Designing an antibody against the loops of an FHA domain

The loops of this bacterial FHA domain-containing protein present a polar surface, rich in arginine, lysine, serine and exposed backbone. Water already satisfies such groups, so an antibody that covers them must replace the hydrogen bonds it displaces.

Target sequence: MAARRGASDDFSSEDAAPASGKHLDPTRAGSVKFGLEEAEESGDHAFHEIVTDIFRIGRDPESNLVLKNDTKTSRRHASIKRQGIRYILQDEGSSNGTLVNGAKITGPVDLKIGDTVTIGSREFKFTRNS

Starting antibody Fv: VH: QVQLQQSGAELARPGASVKLSCKASGYTFTSFRMNWVKQRTGQGLEWIGEILPRDGYTYYNEKFKGKATLTADKSSSTAYMQLSSLTSEDSAVYFCTRKEPPGPDFGGVLFYWGQGTLVTVSA VL: QAVVTQESALTTSPGETVTLTCRSSTGAITTDDNLNWVQEKPDHLFTGLIGGTTNRVPGVPARFSGSLIGDKAALTITGAQTEDEAIYFCALDYLDEWVFGGGTKLTVL

This is the structural model for those sequences.
């Protein structure tokens, strides 16, 4: 099954799932999930859904996205704050920095669908999963 | 101008505790990790730990867990280190140093250092 | 436990080029590592010189440069001056910790 790559697509996408029977609008906003997509060695993609108001990324095992075994990441490396439809990425004082679209960020960044986020040796795409 | 002003020398007896301060000015205190470093004569430098003042997150060198406790007071832009259960091994000069954030041309750098606080532990 | 190793002492003369080195037990130091060089002058006067292994901190004299020599980081002082007599520490930012070398005492005669 091909996953949609991000873009500024809106919720008017025609990807209506058959509902279990109780609603008239198959494109409800609650079915759209935002997250970080990463290619795996198998050729598949992992999707890390951002489900918390503050989504922490790093080697600390208490992170929401744990980057185990990546010596180029910090324990408290980056976080994504969810504010309504806005997803605000911030570097948490990491040793090696956080890149968005190939450039180290120097302050909070409002993520857009399709943005590439690099943390240590790992690269993610901010996207929605329809 | 970034400045890190440390508290004055401490003379303490074994088993006591001391609390050292590092008052920061010239920058947004909550945005930068503060690090603490120990210098004993003949042993060079040892990293003790770091604190992120924004939320109080700390991480310690395992050797100093239970010995050092790092805190920060955002309202006064002051970082603190408490040393507990003092022994003669704790006699040293202690420094605070601010970790610069990584930028396009830099990784994090320990560029700004406080002047040091001498701690002497003697019977 | 990572160990960082430096020469204990080096002697140079004014106008000479001198190179200090820094080796890590964690493996080769590369430009992907955050290796710092820090200068200590008398009365505990510390300042950072180099970050990110090769990047000179703004305001640091141009005679100071960071580089790699094989598996080691290097601090080169091109045209050493008498005020460069100091102790030089390398510090590796490794797995959320700073690992300091033992320091190199540079004497400028």
């Amino acid at each position: 099954m091909a996953a949609r790559r991000g873009a500024s697509d809106d919720f008017s996408s025609e990807d209506a799932a058959p509902a279990s029977g109780k609603h008239l609008d198959p494109t409800r906003a609650g079915s759209v999930k935002f997250g970080l997509e990463e290619a795996e060695e198998s050729g598949d993609h992992a999707f890390h859904e951002i489900v918390t108001d503050i989504f922490r990324i790093g080697r600390d095992p208490e992170s929401n996205l744990v980057l185990k075994n990546d010596t180029k990441t910090s324990r408290r490396h980056a976080s994504i704050k969810r504010q309504g439809i806005r997803y605000i990425l911030q570097d948490e004082g990491s040793s090696n920095g956080t890149l968005v679209n190939g450039a180290k960020i120097t302050g909070p960044v409002d993520l857009k669908i399709g943005d590439t986020v690099t943390i240590g040796s790992r690269e993610f795409k901010f996207t929605r999963n329809s | 101008q970034v400045q890190l002003q440390q508290s004055g020398a401490e003379l303490a007896r074994p088993g006591a505790s001391v609390k050292l301060s590092c008052k920061a000015s010239g920058y947004t205190f909550t945005s930068f990790r503060m690090n603490w470093v120990k210098q004993r004569t003949g042993q060079g430098l040892e990293w003790i730990g770091e604190i992120l003042p924004r939320d109080g997150y700390t991480y310690y060198n395992e050797k100093f867990k239970g010995k050092a406790t790092l805190t920060a007071d955002k309202s006064s832009s002051t970082a603190y280190m408490q040393l507990s259960s003092l022994t003669s091994e704790d006699s040293a000069v202690y420094f605070c140093t601010r970790k610069e954030p990584p930028g396009p041309d830099f990784g994090g750098v320990l560029f700004y250092w406080g002047q040091g606080t001498l701690v002497t532990v003697s019977a | 436990q990572a160990v960082v190793t430096q020469e204990s002492a080096l002697t140079t003369s004014p106008g000479e080029t001198v190179t200090l080195t820094c080796r890590s037990s964690t493996g080769a130091i590369t430009t992907d590592d955050n290796l710092n060089w820090v200068q200590e002058k008398p009365d505990h006067l510390f300042t950072g010189l180099i970050g990110g292994t090769t990047n000179r901190v703004p305001g640091v004299p141009a005679r100071f440069s960071g580089s790699l020599i094989g598996d080691k980081a290097a601090l080169t002082i091109t045209g050493a001056q008498t005020e460069d007599e100091a102790i030089y520490f390398c510090a590796l930012d490794y797995l959320d910790e700073w690992v300091f070398g033992g320091g190199t005492k540079l004497t400028v005669l």

All structures and binding effects here come from evaluating computer-modelled interfaces, and none is measured. Antibody residues carry H: or L: for the heavy or light chain, target residues have no prefix, and numbering is sequential along each chain. Each variant is compared with the parent, the best design so far.

At the start, the second heavy-chain loop (CDR-H2) lies against Arg75, Arg76 and Glu92, CDR-H3 reaches Ser95 through Gly97 and Lys104, and CDR-L3 meets Arg59, Thr71, Ser74, Arg75 and Ser95.

1. With H:Arg33 to His and L:Asp93 to Pro, the variant is predicted to bind more tightly. In CDR-H1, histidine keeps arginine's contact with Gly93 but gives up its hydrogen bonds to the backbone of Arg76, Glu92 and Gly93. In CDR-L3, proline rests against Ser95 where aspartate made a hydrogen bond. Elsewhere, H:Pro104 gains contact with Thr106 and L:Asn34 with Asn96, while L:Asp96 loses its salt bridge to Arg59. Better fit may outweigh the lost polar bonds, though neither edit can be credited alone. This variant becomes the parent.

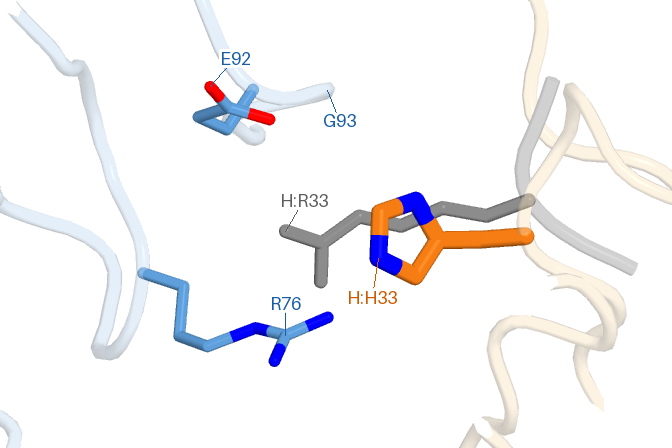
H:Arg33 to His beside Arg76, Glu92 and Gly93, with the old side chain gray, the new one orange and target residues blue. These views use one predicted model apiece and draw its polar contacts as dashes; the text follows the consensus of the predictions, so the two can differ.

2. The edits are H:Pro102 to Ala, H:Leu110 to Ala and L:Asn34 to Ser, and the predicted effect is positive. In CDR-H3, H:Ala102 lies against Asn96, whereas proline met Asp91 and Gly97; position H:110 has no lasting target contact either way. In CDR-L1, serine keeps the backbone hydrogen bond to Asn96 and trades a bond to the Ser95 backbone for one to Lys104. Smaller side chains may let the loops settle around Asn96. All three edits are carried forward.

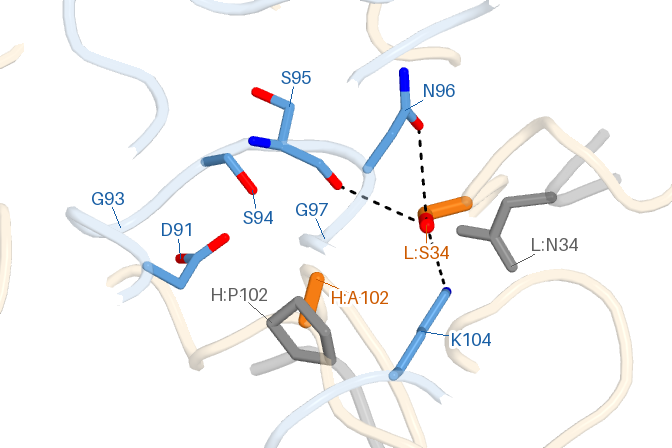
H:Pro102 to Ala and L:Asn34 to Ser, with Asp91, Ser95, Asn96, Gly97 and Lys104.

3. Combining H:Asp55 to Ile, H:Tyr59 to Ser and L:Leu95 to Tyr gives a variant predicted to bind much more weakly. In the parent, H:Asp55 forms a salt bridge with Arg76, H:Tyr59 lies against Arg75, and L:Leu95 fits against Arg59 and Thr71. The variant cannot be placed reliably, so its contacts are unknown. Loss of the charge pair and altered packing at the other two positions are plausible causes. The parent stays.

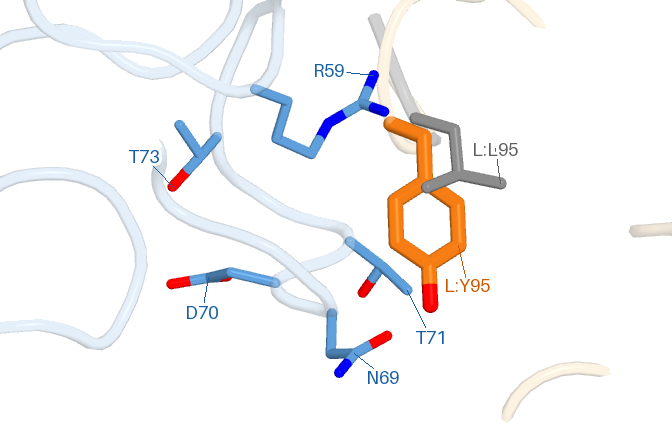
L:Leu95 to Tyr near Arg59 and Thr71, with the variant overlaid on the parent's pose.

4. For L:Asp33 to Asn with L:Pro93 to Gly, the predicted effect is strongly negative. The parent's L:Asp33, in CDR-L1, pairs with Lys72, and L:Pro93 touches Ser95. Asparagine keeps aspartate's shape without its charge, while glycine removes the ring and frees the backbone. Either could undermine the light chain's hold, but no dependable model of the complex is available to show how. Neither edit is kept.

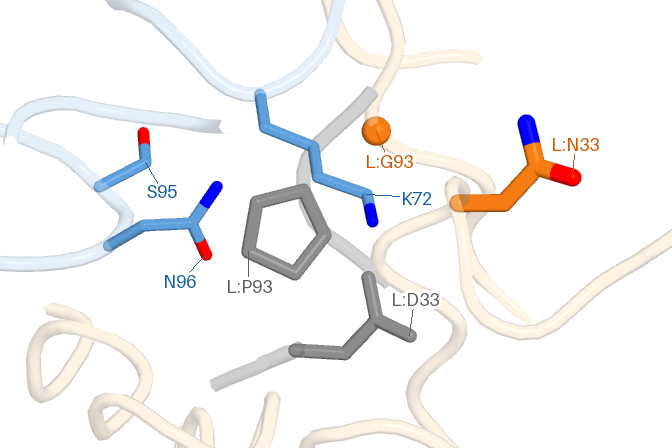
L:Pro93 to Gly and L:Asp33 to Asn, with Lys72, Ser95 and Asn96.

5. Changing L:Leu95 to Gln and L:Asp96 to His is predicted to make the antibody bind far more weakly. These CDR-L3 neighbours are closely engaged in the parent: the leucine's backbone hydrogen-bonds to Arg59 and Thr71, and the aspartate bonds to Ser74, Ser95 and the Arg75 backbone while also pairing with that arginine's charge. The variant's placement is uncertain, but a bulkier, mostly neutral histidine seems unlikely to reproduce this network, and glutamine may pack less well than leucine. Both edits are dropped.

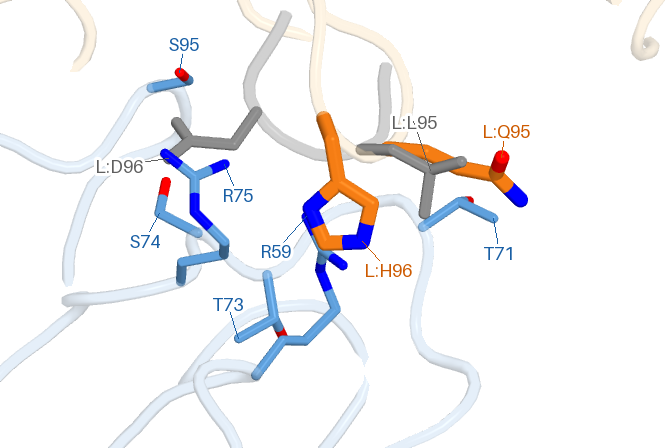
L:Asp96 to His and L:Leu95 to Gln overlaid on the parent's pose, with Arg59, Thr71, Ser74, Arg75 and Ser95.

6. H:Arg54 to Pro together with L:Leu95 to Ile has a large negative predicted effect. Although H:Arg54 sits near the like-charged Arg76, it forms a salt bridge with Glu92, which proline cannot do. Isoleucine is as hydrophobic as leucine but branches nearer the backbone, which might disturb the bonds to Arg59 and Thr71. With no trustworthy pose for the variant, both explanations remain conjecture, and the parent is retained.

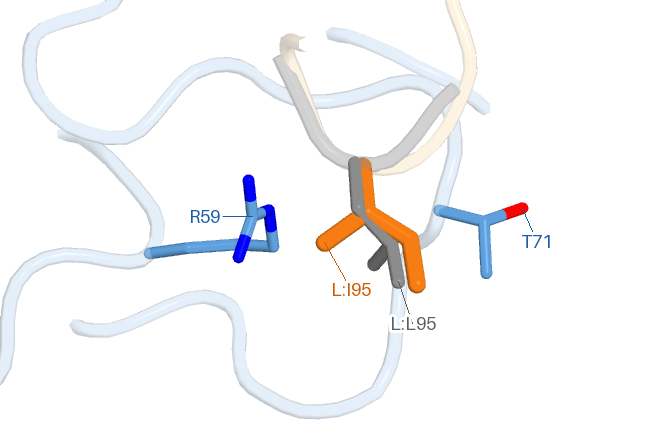
L:Leu95 to Ile beside Arg59 and Thr71.

7. With H:Tyr57 to Phe, H:Tyr59 to Gln and L:Asp96 to Glu, the predicted effect is about neutral. Phenylalanine loses tyrosine's hydrogen bonds to Asp60 and Arg75, but its ring lies against Arg75 and Arg76. Glutamine maintains contact with Arg75 and adds a hydrogen bond to it. Glutamate gives up the bonds to Ser74 and Ser95 yet forms salt bridges with both Arg59 and Arg75. With the ring and the acid preserved, gains and losses appear to cancel. The parent is unchanged.

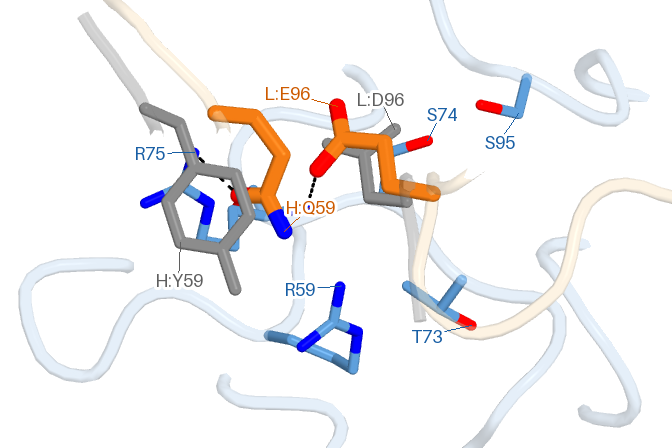
L:Asp96 to Glu and H:Tyr59 to Gln, with Arg59, Ser74, Arg75 and Ser95.

8. A variant carrying H:Asp55 to Lys and L:Asp33 to Trp is predicted to bind much more weakly. The two aspartates are the parent's partners for Arg76 and Lys72, respectively. One edit reverses the charge, and the other substitutes a large neutral ring. No reliable arrangement emerges, but losing both salt bridges is a likely cause, consistent with variants 3 and 4. The edits are discarded.

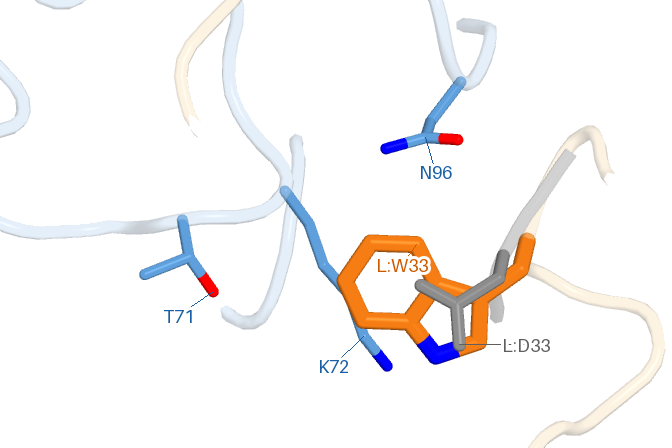
L:Asp33 to Trp near Thr71, Lys72 and Asn96.

9. The predicted effect of H:Tyr59 to Pro and H:Pro104 to Gly is negative. H:Pro59 still touches Arg75, but nearby H:Tyr57 loses its hydrogen bond to that arginine. In CDR-H3, the proline ring that sat against Lys104 and Thr106 gives way to a glycine that only grazes Ile105 and Thr106. Reduced packing and a looser loop may both contribute. The parent stands.

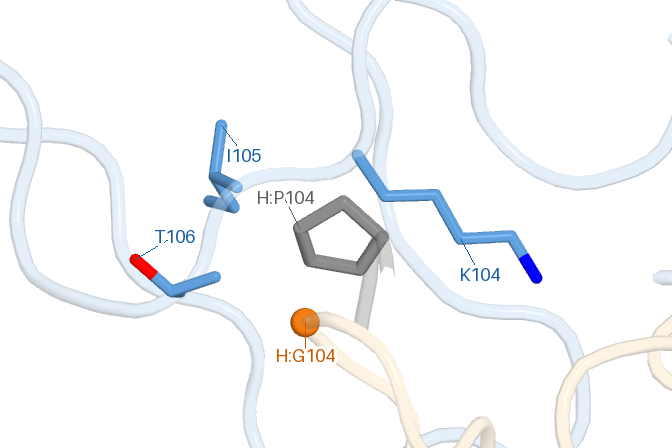
H:Pro104 to Gly with Lys104, Ile105 and Thr106.

10. After L:Asp32 to Gly and L:Thr53 to Val, the antibody is predicted to bind more tightly. The CDR-L1 aspartate lay against Lys72, whereas glycine makes only marginal contact with Asn96. Position L:53, in CDR-L2, has no consistent target contact before or after, and L:Ser34 loses its hydrogen bond to Lys104. These contacts do not explain the gain. Both edits pass into the new parent.

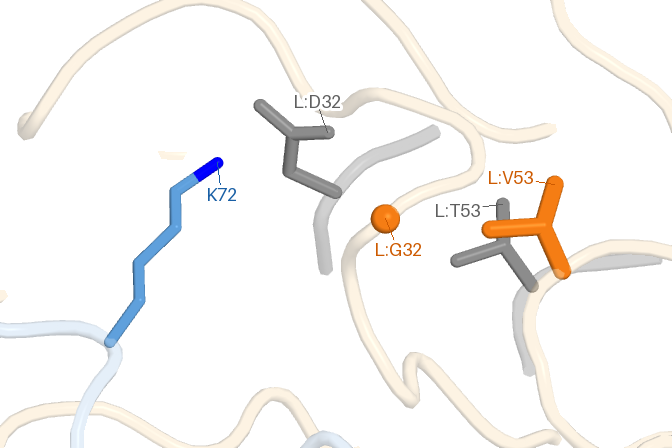
L:Asp32 to Gly and L:Thr53 to Val, shown with Lys72.

11. Together, H:His33 to Gln, H:Pro104 to His and L:Asp96 to Tyr have a strongly negative predicted effect. They replace the residues touching Gly93, the Lys104 and Thr106 patch, and the cluster of Ser74, Arg75 and Ser95. The new contacts cannot be assigned with confidence. Replacing the small acid at L:96 with a ring echoes variant 5, though the heavy-chain edits may share the blame. None is carried forward.

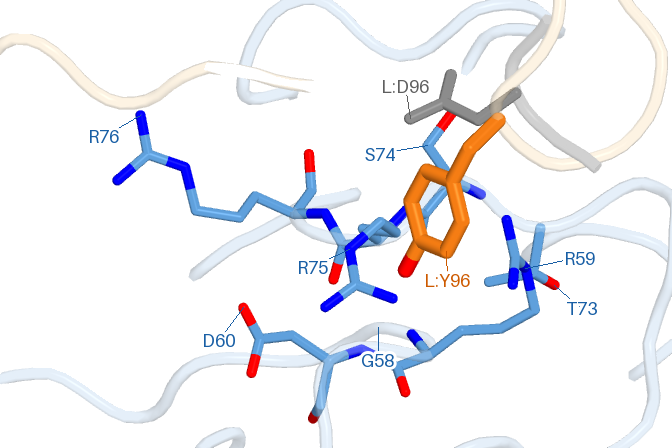
L:Asp96 to Tyr overlaid on the parent's pose, among Arg59, Asp60, Ser74, Arg75 and Arg76.

12. The variant with H:Tyr57 to Glu and L:Ser34 to Leu is predicted to bind far more weakly. In the parent, the tyrosine hydrogen-bonds to Arg75 and leans on Arg76, while L:Ser34 bonds to the Ser95 backbone and, through its own backbone, to Asn96. The variant has no well-defined pose. An acid near arginines may not compensate for the lost ring, and leucine may crowd a tight polar spot. The parent remains.

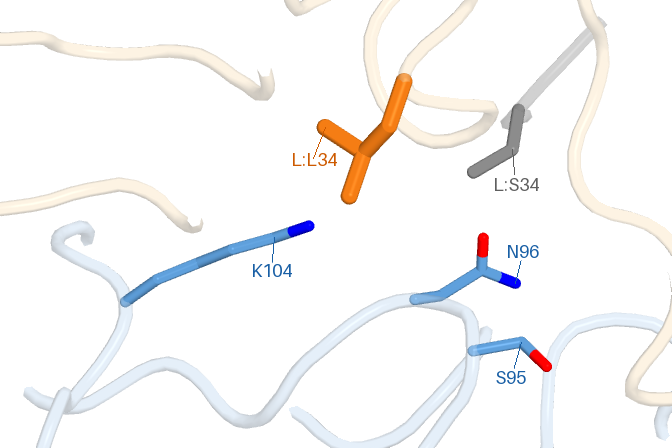
L:Ser34 to Leu beside Ser95, Asn96 and Lys104.

13. For H:Gly103 to Arg and L:Tyr94 to Arg, the predicted effect is negative. H:Arg103 reaches Thr106, where glycine only skimmed Lys104 and Ile105. L:Arg94 keeps tyrosine's contact with Thr71 but brings its positive charge up against Lys72, and L:Asp96 loses its bond to the Arg75 backbone. Repulsion and the missing bond probably cost more than the added packing returns, so far as the contacts show. The edits are not kept.

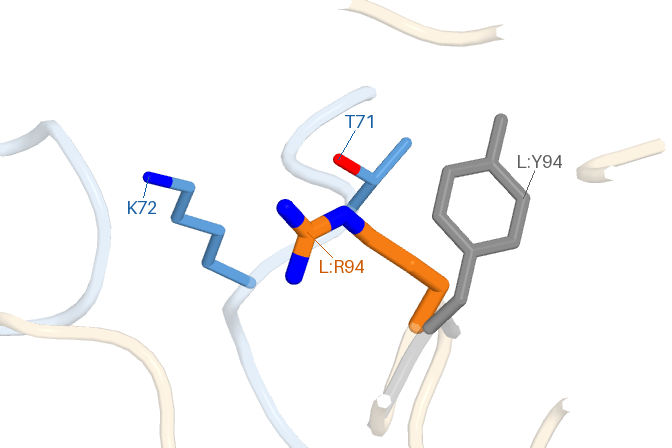
L:Tyr94 to Arg with Thr71 and Lys72.

14. Introducing H:Leu52 to Arg, H:Tyr57 to Ile and L:Tyr94 to Lys yields a variant predicted to bind much more weakly. H:Arg52 puts a positive charge near Arg76, which leucine scarcely reached. Isoleucine still meets Arg76 but cannot make tyrosine's hydrogen bond to Arg75, and L:Lys94 only brushes Thr71 and Lys72. The salt bridges from H:Arg54 to Glu92 and H:Asp55 to Arg76 both disappear, suggesting that the edits unsettle CDR-H2 as a whole. The parent stays.

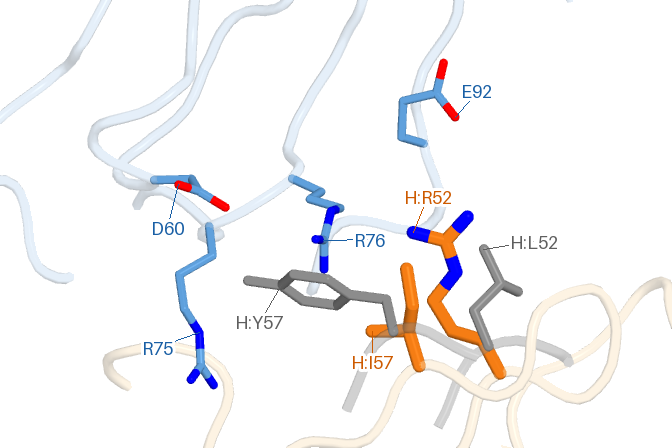
H:Tyr57 to Ile and H:Leu52 to Arg, with Asp60, Arg75, Arg76 and Glu92.

15. The edits H:Tyr57 to Lys, H:Tyr59 to Glu and L:Leu95 to Arg produce a large negative predicted effect. H:Glu59 exchanges contact with Arg75 for a salt bridge to Arg76, but H:Lys57 places a like charge beside Arg76, as L:Arg95 does beside Arg59. The pairing of H:Arg54 with Glu92 is lost, along with hydrogen bonds to Gly93 and Ser74. New salt bridges, including one from L:Asp96 to Arg59, apparently cannot offset this. All three edits are dropped.

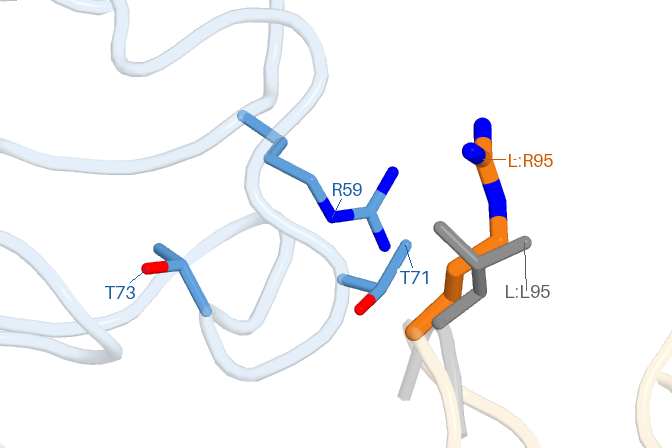
L:Leu95 to Arg near Arg59, Thr71 and Thr73.

16. With H:Leu52 to Phe, H:Ala102 to Ile and L:Gly32 to Asn, the antibody is predicted to bind far more weakly. Positions H:52 and L:32 remain at the fringe of the interface, while isoleucine loses alanine's contact with Asn96. H:Pro104 also parts from Thr106, and H:Arg54 loses its bridge to Glu92. Each side chain grows without gaining a firm contact, so the added bulk may displace the loops. The parent is retained.

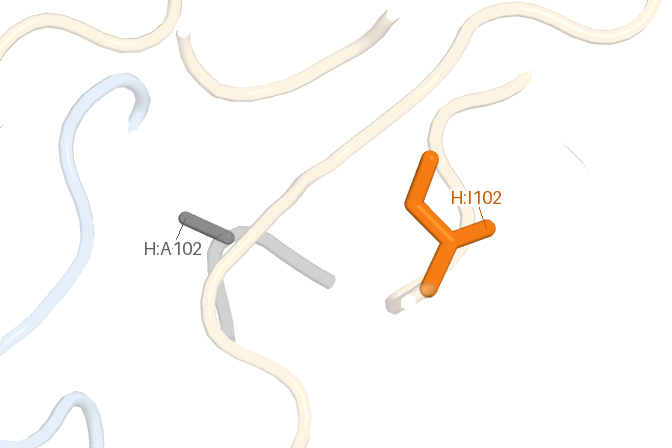
H:Ala102 to Ile with the parent overlaid on the variant's pose and no target residue near enough to draw.

17. Pairing H:Lys99 to Gln with H:Ala102 to Glu has a strongly negative predicted effect. In the parent, the lysine hydrogen-bonds to the Gly93 backbone and the alanine touches Asn96. The pose now shifts: glutamine bonds to the backbone of Ala2, near the target's N-terminus, and glutamate makes only glancing contacts with Ala3, Arg5, Lys104 and Thr106. CDR-H3 seems to have lost its seat, and neither edit is kept.

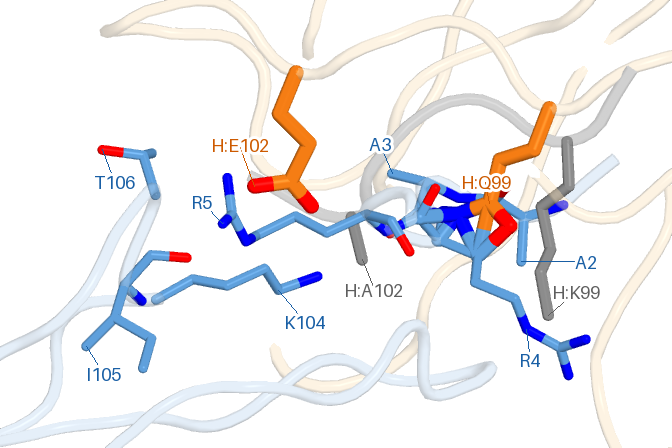
H:Ala102 to Glu and H:Lys99 to Gln, with the parent overlaid on the variant's pose, near Ala2 through Arg5 and Lys104 through Thr106.

The best design overall is variant 10, which has a confidently modelled interface and is predicted to bind far more tightly than the starting antibody. It carries H:Arg33 to His, H:Pro102 to Ala, H:Leu110 to Ala, L:Asp32 to Gly, L:Asn34 to Ser, L:Thr53 to Val and L:Asp93 to Pro.

Final antibody Fv: VH: QVQLQQSGAELARPGASVKLSCKASGYTFTSFHMNWVKQRTGQGLEWIGEILPRDGYTYYNEKFKGKATLTADKSSSTAYMQLSSLTSEDSAVYFCTRKEPAGPDFGGVAFYWGQGTLVTVSA VL: QAVVTQESALTTSPGETVTLTCRSSTGAITTGDSLNWVQEKPDHLFTGLIGGVTNRVPGVPARFSGSLIGDKAALTITGAQTEDEAIYFCALPYLDEWVFGGGTKLTVL

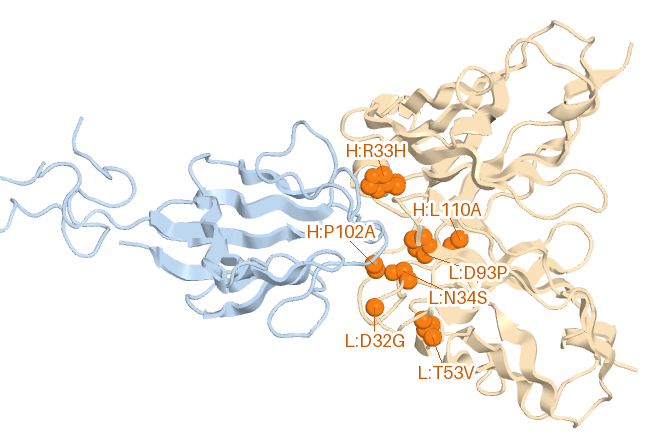
The whole final complex, with the target pale blue, the antibody pale orange and side chains that differ from the start as orange spheres.

The predictions favor a binder that meets this site's charges with well-placed partners: acids at H:55 for Arg76 and L:33 for Lys72, and arginine at H:54 for Glu92. They also favor an acid at L:96, where aspartate bonds to Ser74, Ser95 and the Arg75 backbone and glutamate appears tolerated. Packing comes from an aromatic ring at H:57, tyrosine or possibly glutamine at H:59, L:Tyr94 and L:Leu95 around Thr71, and prolines at L:93 and H:104. Along Gly93 to Asn96, the preferred set is H:His33 and H:Lys99 with small residues at H:102, L:32 and L:34.

The predictions disfavor removing those interface acids, adding positive charge beside Arg59, Lys72 or Arg76, enlarging the residues around Asn96, and replacing L:Leu95 or either packing proline. Because every variant combines edits, these preferences are inferred from patterns across variants, and none is established for a single position alone.